# What Makes a Small Binder Fit a Stress-Response A/B Barrel Protein?

The target is a stress-response A/B barrel domain-containing protein from the PVC group of bacteria.

Target sequence: MNAKSTALAGLACLLTGCTTMRNSTTTEKPMIVHSVFFKLKHDKGSQAEAGFLAQAAELSGIPGVENFQTLKETSPKNNFDFGLSMEFADQAAYDGYNTHPDHVRFVQEVWLKEVVEFQEIDYVPIAD

Starting binder: QLDFEAESPEELYQKMKEFLKKNGAYDEFLKELEKLAGKGYEPRNMTEVLMAYFKVKERLEAQ

Predicted structure:
């Protein structure tokens, strides 16, 4: 961490391309990992199931979303069948995702109607 | 679709609270949120908040 560490020098660092970092705005800050586990009301293997997963994958286009994955659970350890995984460089990117119109629309029009059970768990990396 | 804009989850939540209180539906929203997220939940995650909000808003619009 200290290889990229600079104290944020206030707001100017965010706007000027901050030359006190490695020519980037990143990597000294914790990455946020947003993990979602869920079960759909649709029959397994159905077109509706595939349609849901395709719509969920469109969330990857929201600014700030990185390393987006749709995942199928292969371990029979809980009641969920699928997962989503995505990452954000900082809180501001995550806040932008949470309030983004495409995310809000997906929750209202798709998630609320088609997901019967879910759990969302966020992580930050543990610093050494 | 929301009737208001916000730059942060906290601002969005406050605007949702104001709307729900004006419509006498804030207690209903809290009950829906409790079902989704558990008792004593403080909103940290917008998905459950949005779900509870839209459930209540849909009921209000059906009256």
């Amino acid at each position: 961490m200290n290889a990229k560490s600079t104290a944020l020098a206030g707001l100017a660092c965010l706007l000027t391309g901050c030359t006190t970092m490695r020519n980037s705005t990143t990597t000294e800050k914790p990455m946020i990992v947003h993990s979602v586990f869920f079960k759909l009301k649709h029959d397994k293997g159905s077109q509706a199931e595939a349609g849901f997963l395709a719509q969920a994958a469109e969330l990857s286009g929201i600014p700030g979303v990185e390393n987006f994955q749709t995942l199928k659970e292969t371990s029979p350890k809980n009641n969920f069948d699928f997962g989503l995984s995505m990452e954000f460089a900082d809180q501001a990117a995550y806040d932008g995702y949470n309030t983004h119109p495409d995310h809000v629309r997906f929750v209202q029009e798709v998630w609320l109607k088609e997901v019967v059970e879910f759990q969302e768990i966020d992580y930050v990396p543990i610093a050494d | 679709q929301l009737d208001f804009e916000a730059e942060s989850p906290e601002e969005l939540y406050q605007k949702m609270k104001e709307f729900l209180k004006k419509n006498g539906a804030y207690d209903e929203f809290l009950k829906e949120l409790e079902k989704l997220a558990g008792k004593g939940y403080e909103p940290r995650n917008m998905t459950e908040v949005l779900m509870a909000y839209f459930k209540v808003k849909e009921r209000l619009e059906a009256q």

Every structure here is a computed model, and whether a change strengthens, weakens or preserves binding was also judged by computation, not measured.

## 1. P9A

Pro9 sits in the binder's helix 1, where its ring rests against the target's Asp95 and Thr99. This mutant trims it to alanine. Could P9A cost the binder some of its grip on the target?

Prediction: Yes, the grip loosens. Ala9 still lies near Asp95 and Thr99 but makes only marginal contact with them. The likely reason is size: a single methyl group covers less surface than proline's ring. Pro9 stays.

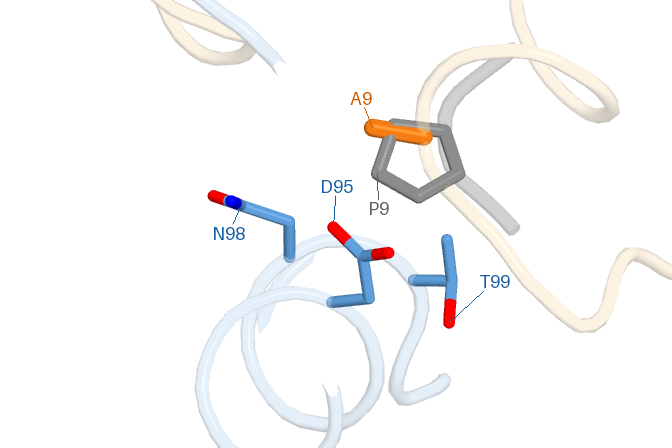
P9A beside the target's Asp95, Asn98 and Thr99, with the old side chain in gray, the new one in orange and the target's residues in blue. Here and below, any dashes link polar atoms that lie close in one sampled model; the description keeps to bonds found in a majority of the models.

## 2. L2I, E48D, L50M and F54Y

Four changes arrive together. Leu2, in the N-terminal loop, touches the target's Val104. The others are in helix 3: Glu48 lies against Phe118 with its negative charge close to Glu120, Leu50 covers Val104 and Val107, and Phe54 meets Val104 and Gln108. Does binding survive all four intact?

Prediction: No, it weakens. Yet the model shows several gains. Ile2 now also reaches Pro101 and Arg105, and Tyr54 hydrogen-bonds to Gln108 while touching Val107 and Leu112. Met50 keeps both valines. Against that, Tyr54 gives up Val104, Asp48 loses Phe118 and Lys55 loses Leu112. The contacts don't settle which change is responsible. None is kept.

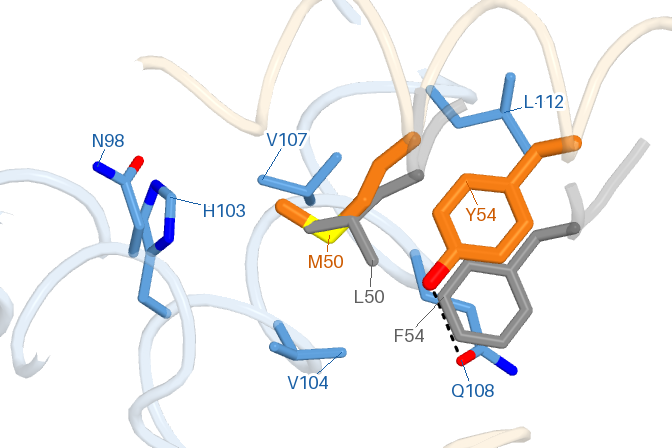
L50M and F54Y, with the target's Val104, Val107, Gln108 and Leu112 among the residues drawn.

## 3. S8G, M46Q, M51N and F54L

Ser8, in the loop before helix 1, makes slight contact with the target's Thr99. In helix 3, Met46 covers Asn98, Met51 nestles among Trp111, Leu112 and Phe118, and Phe54 meets Val104 and Gln108. Claim: the mutant with all four changes and the best design so far bind the target about equally. True or false?

Prediction: False; the mutant binds much worse. The model can't place it reliably on the target, so its new contacts can't be read. One plausible contributor is M51N, which puts a short, polar side chain where a greasy one faced Trp111, Leu112 and Phe118. All four changes are dropped.

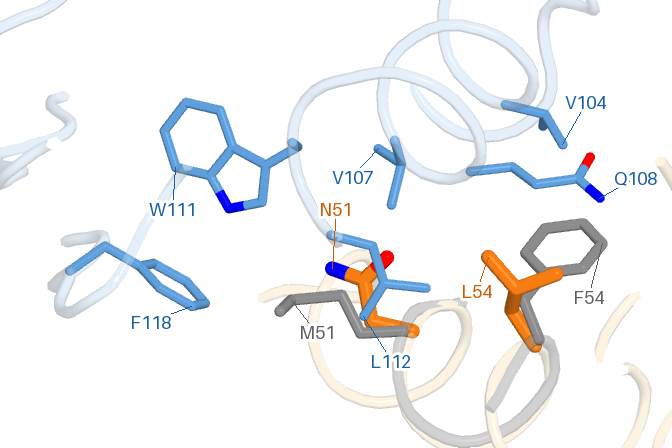
M51N and F54L, with the mutant laid onto the earlier design's pose near the target's Val104, Trp111, Leu112 and Phe118.

## 4. A6D and P9Q

Ala6, in the N-terminal loop, makes slight contact with the target's Thr99. Pro9 again covers Asp95 and Thr99. Would you expect A6D and P9Q together to help this binder engage the target?

Prediction: No, they should hinder engagement badly. Gln9 does gain a hydrogen bond to Asn98 and stays against Asp95, but it loses Thr99, and Asp6 finds no lasting contact. The whole binder also shifts, and the backbone hydrogen bond from Gln1 to the target's Gln108 disappears. One new hydrogen bond apparently doesn't make up for the disturbance, though the two changes can't be separated. Ala6 and Pro9 remain.

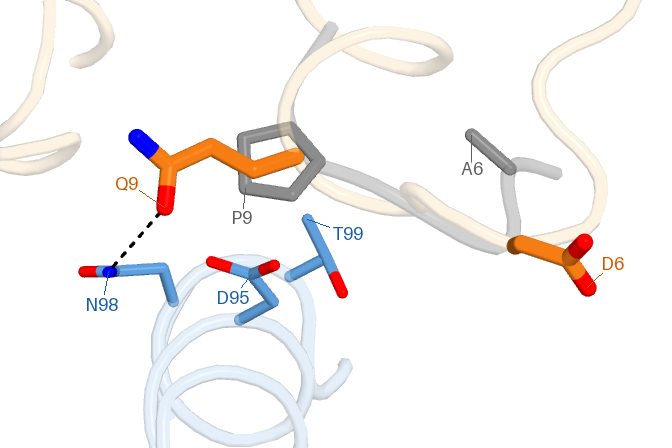
A6D and P9Q near the target's Asp95, Asn98 and Thr99.

## 5. S8T and D27E

Ser8 lies at the edge of the interface, close to the target's Thr99. Asp27, in helix 2, has no steady contact with the target. Relative to the best design so far, is the mutant carrying S8T and D27E a tighter or a looser binder?

Prediction: Tighter. Thr8 makes slight contact with both Asp95 and Thr99, while Glu27 remains away from the target. Threonine's extra methyl group may help a little at the edge, but such small contacts don't fully explain the result, and D27E may share the credit. Both changes are carried forward.

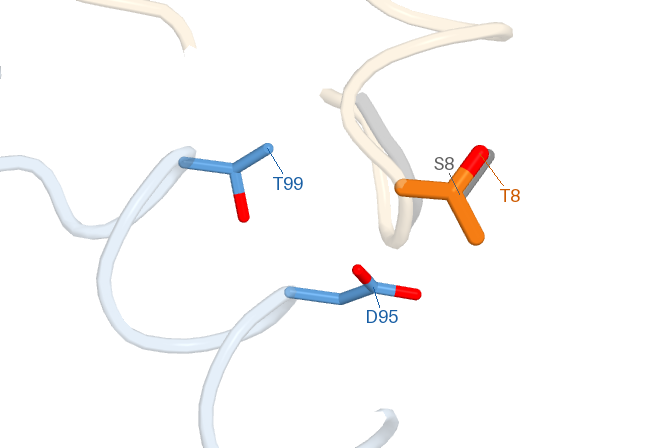
S8T beside the target's Asp95 and Thr99.

## 6. E48D and L50V

Both positions are in helix 3. Glu48 lies against the target's Phe118, near the like-charged Glu120, and Leu50 covers Val104 and Val107. Could E48D and L50V cost the binder some of its grip on the target?

Prediction: Yes, the grip loosens severely. No dependable placement emerges, so the new contacts are unknown. Each new side chain is smaller than the old one, which may leave the target's hydrophobic surface less well covered. Glu48 and Leu50 are retained.

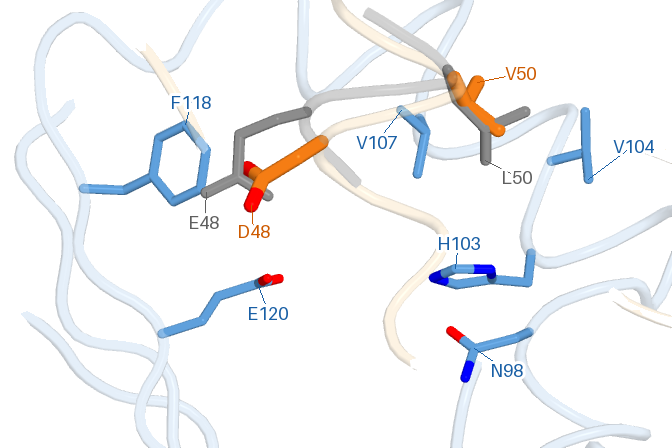
E48D and L50V, with the target's Val104, Val107, Phe118 and Glu120 among the residues drawn.

## 7. Q1N, E7Q, E48L and L50S

Gln1 makes a backbone hydrogen bond to the target's Gln108, and Glu7 lies loosely near Asp95 and Thr99. Glu48 touches Phe118 close to Glu120, and Leu50 covers Val104 and Val107. Does binding survive these four changes intact?

Prediction: No, it weakens greatly. Asn1 keeps the backbone hydrogen bond, Gln7 stays loosely placed, and Leu48 still covers Phe118 without the like charge. Ser50, however, holds only Val107. Serine is small and polar, so L50S is a reasonable suspect, though not an isolated one. The best design so far is unchanged.

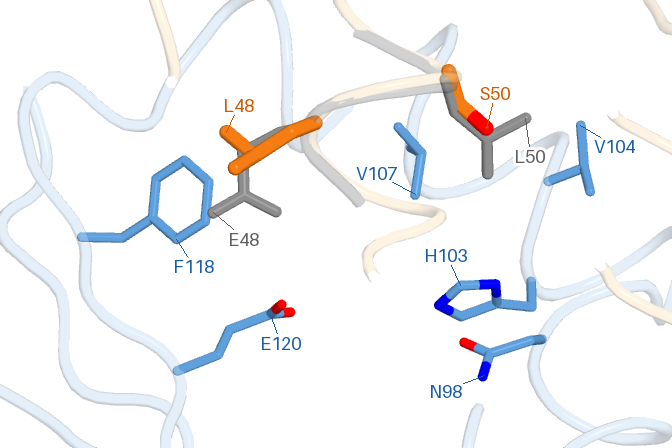
E48L and L50S, with the target's Val104, Val107, Phe118 and Glu120 among the residues drawn.

## 8. A6Q, R44F, N45R and T47F

Ala6 and Arg44 are loop residues making slight contact with the target's Thr99 and Tyr94, respectively. Asn45, also in a loop, hydrogen-bonds to Glu120. Thr47, in helix 3, does the same while touching Trp111 and Phe118. Claim: this mutant and the best design so far bind the target about equally. True or false?

Prediction: False; the mutant binds far worse. The model finds no trustworthy arrangement for it. Phenylalanine's side chain can't hydrogen-bond, so T47F would give up Thr47's bond to Glu120, a possible part of the loss. None of the four is adopted.

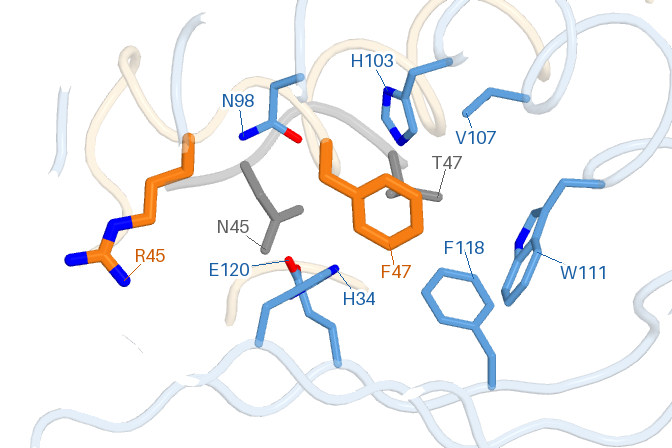
N45R and T47F, with the target's Trp111, Phe118 and Glu120 among the residues drawn.

## 9. L12A, M51F, F54Y and K55N

Leu12, in helix 1, covers the target's Thr99. In helix 3, Met51 meets Trp111, Leu112 and Phe118, Phe54 touches Val104 and Gln108, and Lys55 lies along Leu112. Would you expect these changes to help the binder engage the target?

Prediction: No, they should hinder it. Phe51 keeps all three of Met51's contacts, and Asn55 still reaches Leu112. But Ala12 no longer holds Thr99, and Tyr54 trades Val104 for Leu112. The loss of Leu12's bulk may contribute, although four changes came at once. All four are set aside.

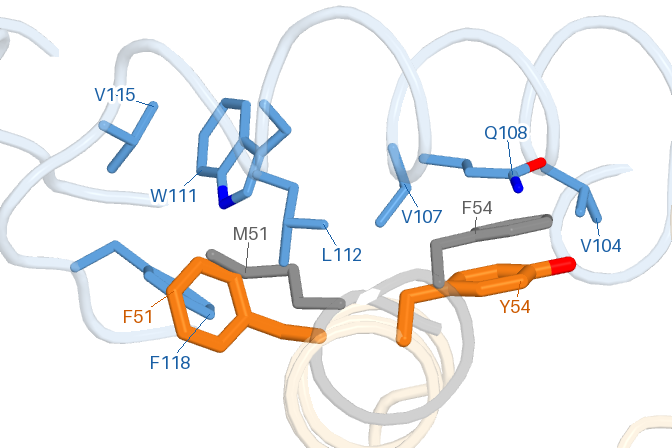
M51F and F54Y, with the target's Val104, Gln108, Trp111, Leu112 and Phe118 among the residues drawn.

## 10. Q1N, T8R, P9E and L50D

Gln1 offers its backbone hydrogen bond to the target's Gln108. Thr8 lies lightly near Asp95 and Thr99, which Pro9 covers more fully, and Leu50 sits over Val104 and Val107. Relative to the best design so far, is this mutant a tighter or a looser binder?

Prediction: Looser, by a wide margin. The model is unsure how the mutant would sit, so no new contacts can be described. L50D would set a negative charge against two hydrophobic valines, a likely contributor. The earlier residues stand.

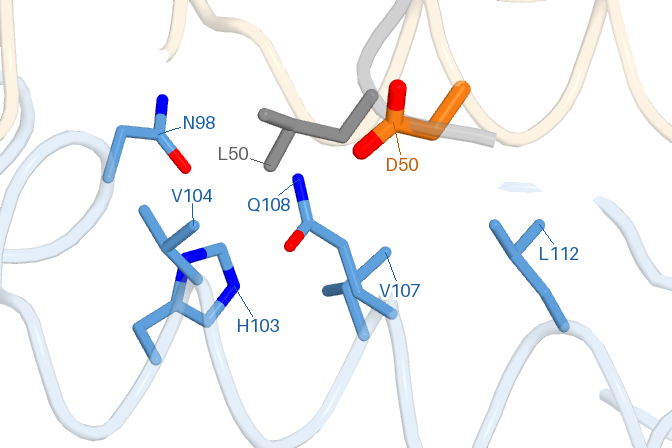
L50D, with the target's Val104, Val107, Gln108 and Leu112 among the residues drawn.

## 11. Q1M

Gln1, at the binder's N-terminus, meets the target's Gln108 through a backbone hydrogen bond. Could Q1M, made alone, cost the binder some of its grip?

Prediction: No, the grip stays about as before. Met1 makes the same backbone hydrogen bond, which fits a position where the side chain matters little. Elsewhere, Met46's backbone hydrogen bond to Asn98 is lost, with no clear effect. With no gain to bank, Gln1 stays.

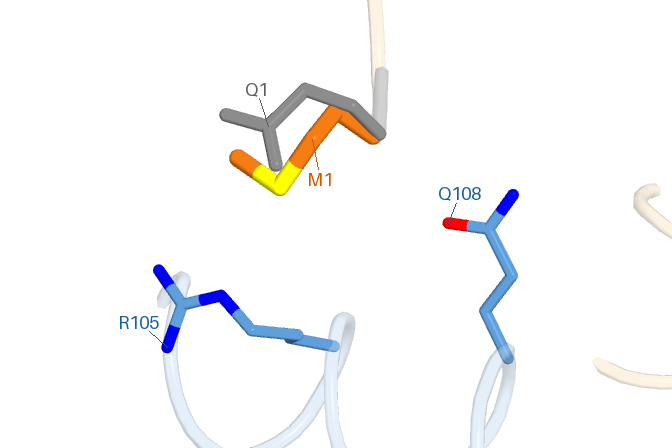
Q1M beside the target's Arg105 and Gln108.

## 12. N45Y, T47F, F54H and K55I

Asn45 and Thr47 both hydrogen-bond to the target's Glu120, and Thr47 also touches Trp111 and Phe118. Phe54 meets Val104 and Gln108, while Lys55 lies along Leu112. Does binding survive this set of changes intact?

Prediction: No, it weakens drastically, and the mutant's position on the target can't be pinned down. Again, phenylalanine at position 47 can't replace threonine's side-chain hydrogen bond, but three other changes cloud the reading. Nothing is carried forward.

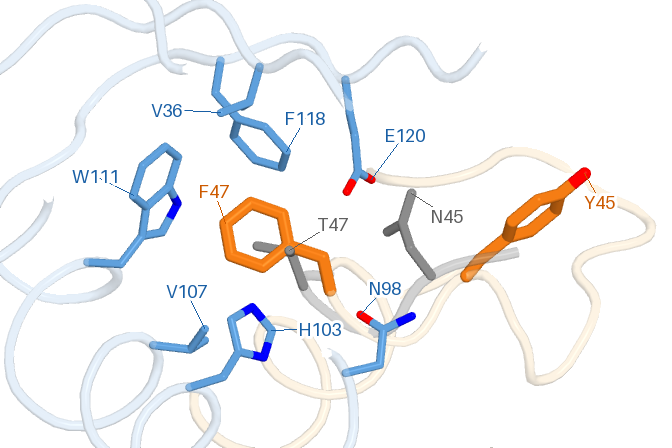
N45Y and T47F, with the target's Trp111, Phe118 and Glu120 among the residues drawn.

## 13. M51L and F54Y

Met51 sits among the target's Trp111, Leu112 and Phe118. One helical turn or so along, Phe54 touches Val104 and Gln108. Claim: the mutant with these two changes binds the target as well as the best design so far. True or false?

Prediction: False; the mutant binds far worse. Leu51 keeps all its partners and adds Val107, but Tyr54 holds only Gln108. Tyrosine's added polar group may suit the neighborhood of Val104 poorly. Gln1's backbone hydrogen bond is lost too. Met51 and Phe54 stay.

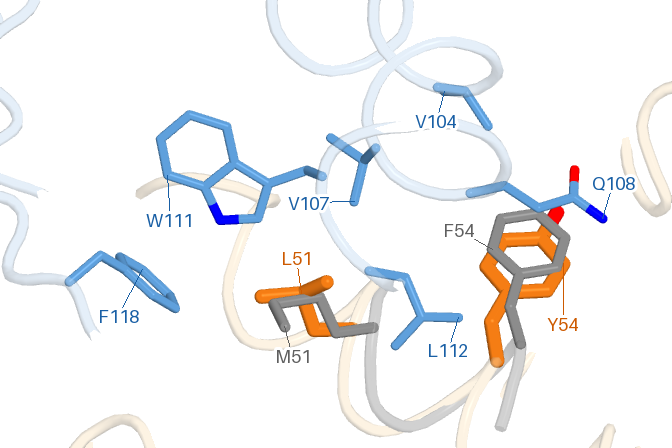
M51L and F54Y, with the target's Val104, Gln108, Trp111, Leu112 and Phe118 among the residues drawn.

## 14. A6I and K55H

Ala6 grazes the target's Thr99, and Lys55 lies along Leu112. Would you expect A6I and K55H to help this binder engage the target?

Prediction: No, they should hinder engagement. Ile6 gains nothing from its extra bulk, His55 has only a faint hold on Leu112, and Gln1's backbone hydrogen bond to Gln108 goes missing. The weaker cover over Leu112 may matter, but the pair can't be untangled. Both changes are declined.

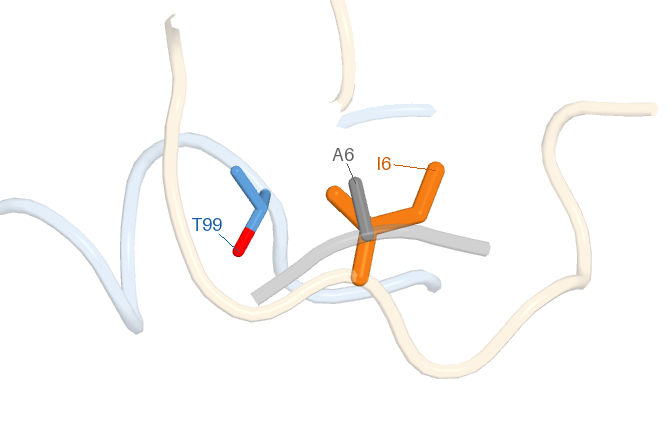
A6I near the target's Thr99, with the old binder laid onto the new pose.

## 15. R44H

Arg44, in the loop leading into helix 3, makes only slight contact with the target's Tyr94. Relative to the best design so far, is the R44H mutant a tighter or a looser binder?

Prediction: Tighter. His44 settles against the target's Asp122, while Thr47 loses its contact with Trp111. Because this change was made alone, the predicted gain belongs to it, and the new contact with Asp122 is the likeliest source. R44H joins the best design so far.

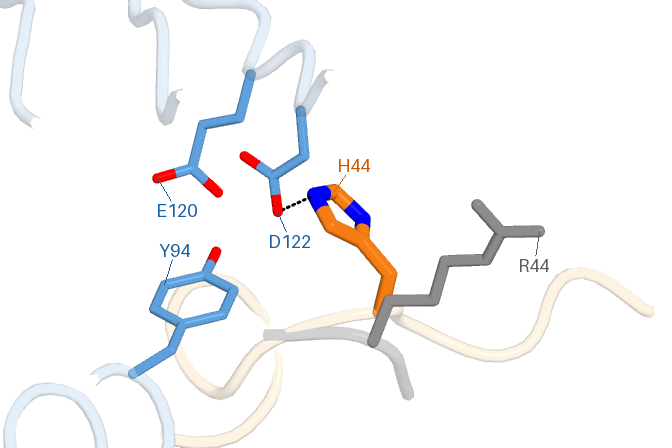
R44H near the target's Tyr94, Glu120 and Asp122.

## 16. A37G, Y41F, M46F and E58K

Ala37 and Tyr41, in a loop, and Glu58, in helix 3, have no steady contact with the target. Met46 does: it covers Asn98 and makes a backbone hydrogen bond to it. Could these four changes cost the binder some of its grip?

Prediction: No, the grip tightens. Phe46 keeps its cover over Asn98 but loses the backbone hydrogen bond, and Asn45 loses its hydrogen bonds to Tyr94 and Glu120. In return, Thr8 now rests against Asp95, and Pro9 reaches Asn98. This broader contact around helix 1 may help, but no single change can claim the credit. All four are carried forward.

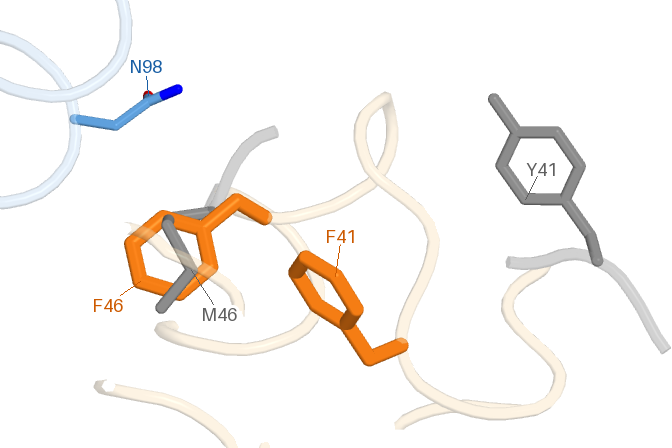
Y41F and M46F, with the target's Asn98 drawn.

## The final design

The last mutant is the best overall, predicted to bind far better than the starting design. It carries S8T, D27E, A37G, Y41F, R44H, M46F and E58K.

Final binder: QLDFEAETPEELYQKMKEFLKKNGAYEEFLKELEKLGGKGFEPHNFTEVLMAYFKVKKRLEAQ

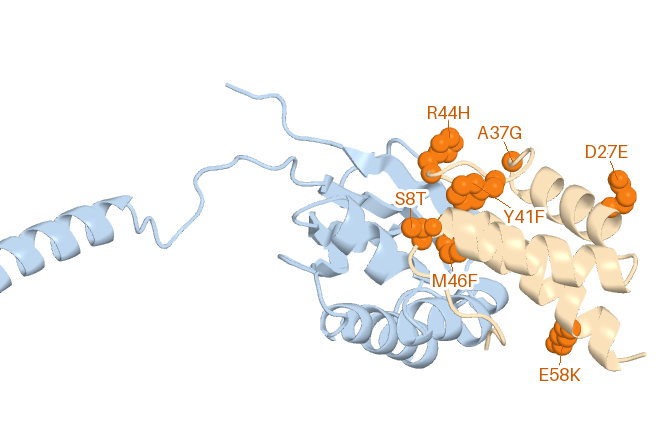
The whole final complex, with the target in pale blue, the binder in pale orange and the side chains that differ from the start as orange spheres.

## What this target wants from a binder

The predictions favor a hydrophobic helix 3. Leu50 belongs over the target's Val104 and Val107: methionine, valine, serine and aspartate all appeared there only in weaker mutants, always alongside other changes. Met51 and Phe54 extend that surface toward Trp111, Leu112 and Phe118, and toward Val104 and Gln108. No replacement at either position came out ahead, including tyrosine at 54 in three mutants, though none was tested alone.

Thr47 is best kept small and able to hydrogen-bond to Glu120; both mutants with phenylalanine there fell far behind, again in company. Around Asp95, Asn98 and Thr99, keep Pro9, whose value has the clearest support because P9A was made alone. Threonine at 8 and phenylalanine at 46 look compatible with this patch, but each came with other changes. At 44, histidine near Asp122 is a gain in its own right, while the side chain at position 1 appears to matter little.

Avoid polar or charged replacements over the valines, and don't count new contacts as proof of improvement: several mutants gained some and were still predicted to bind worse.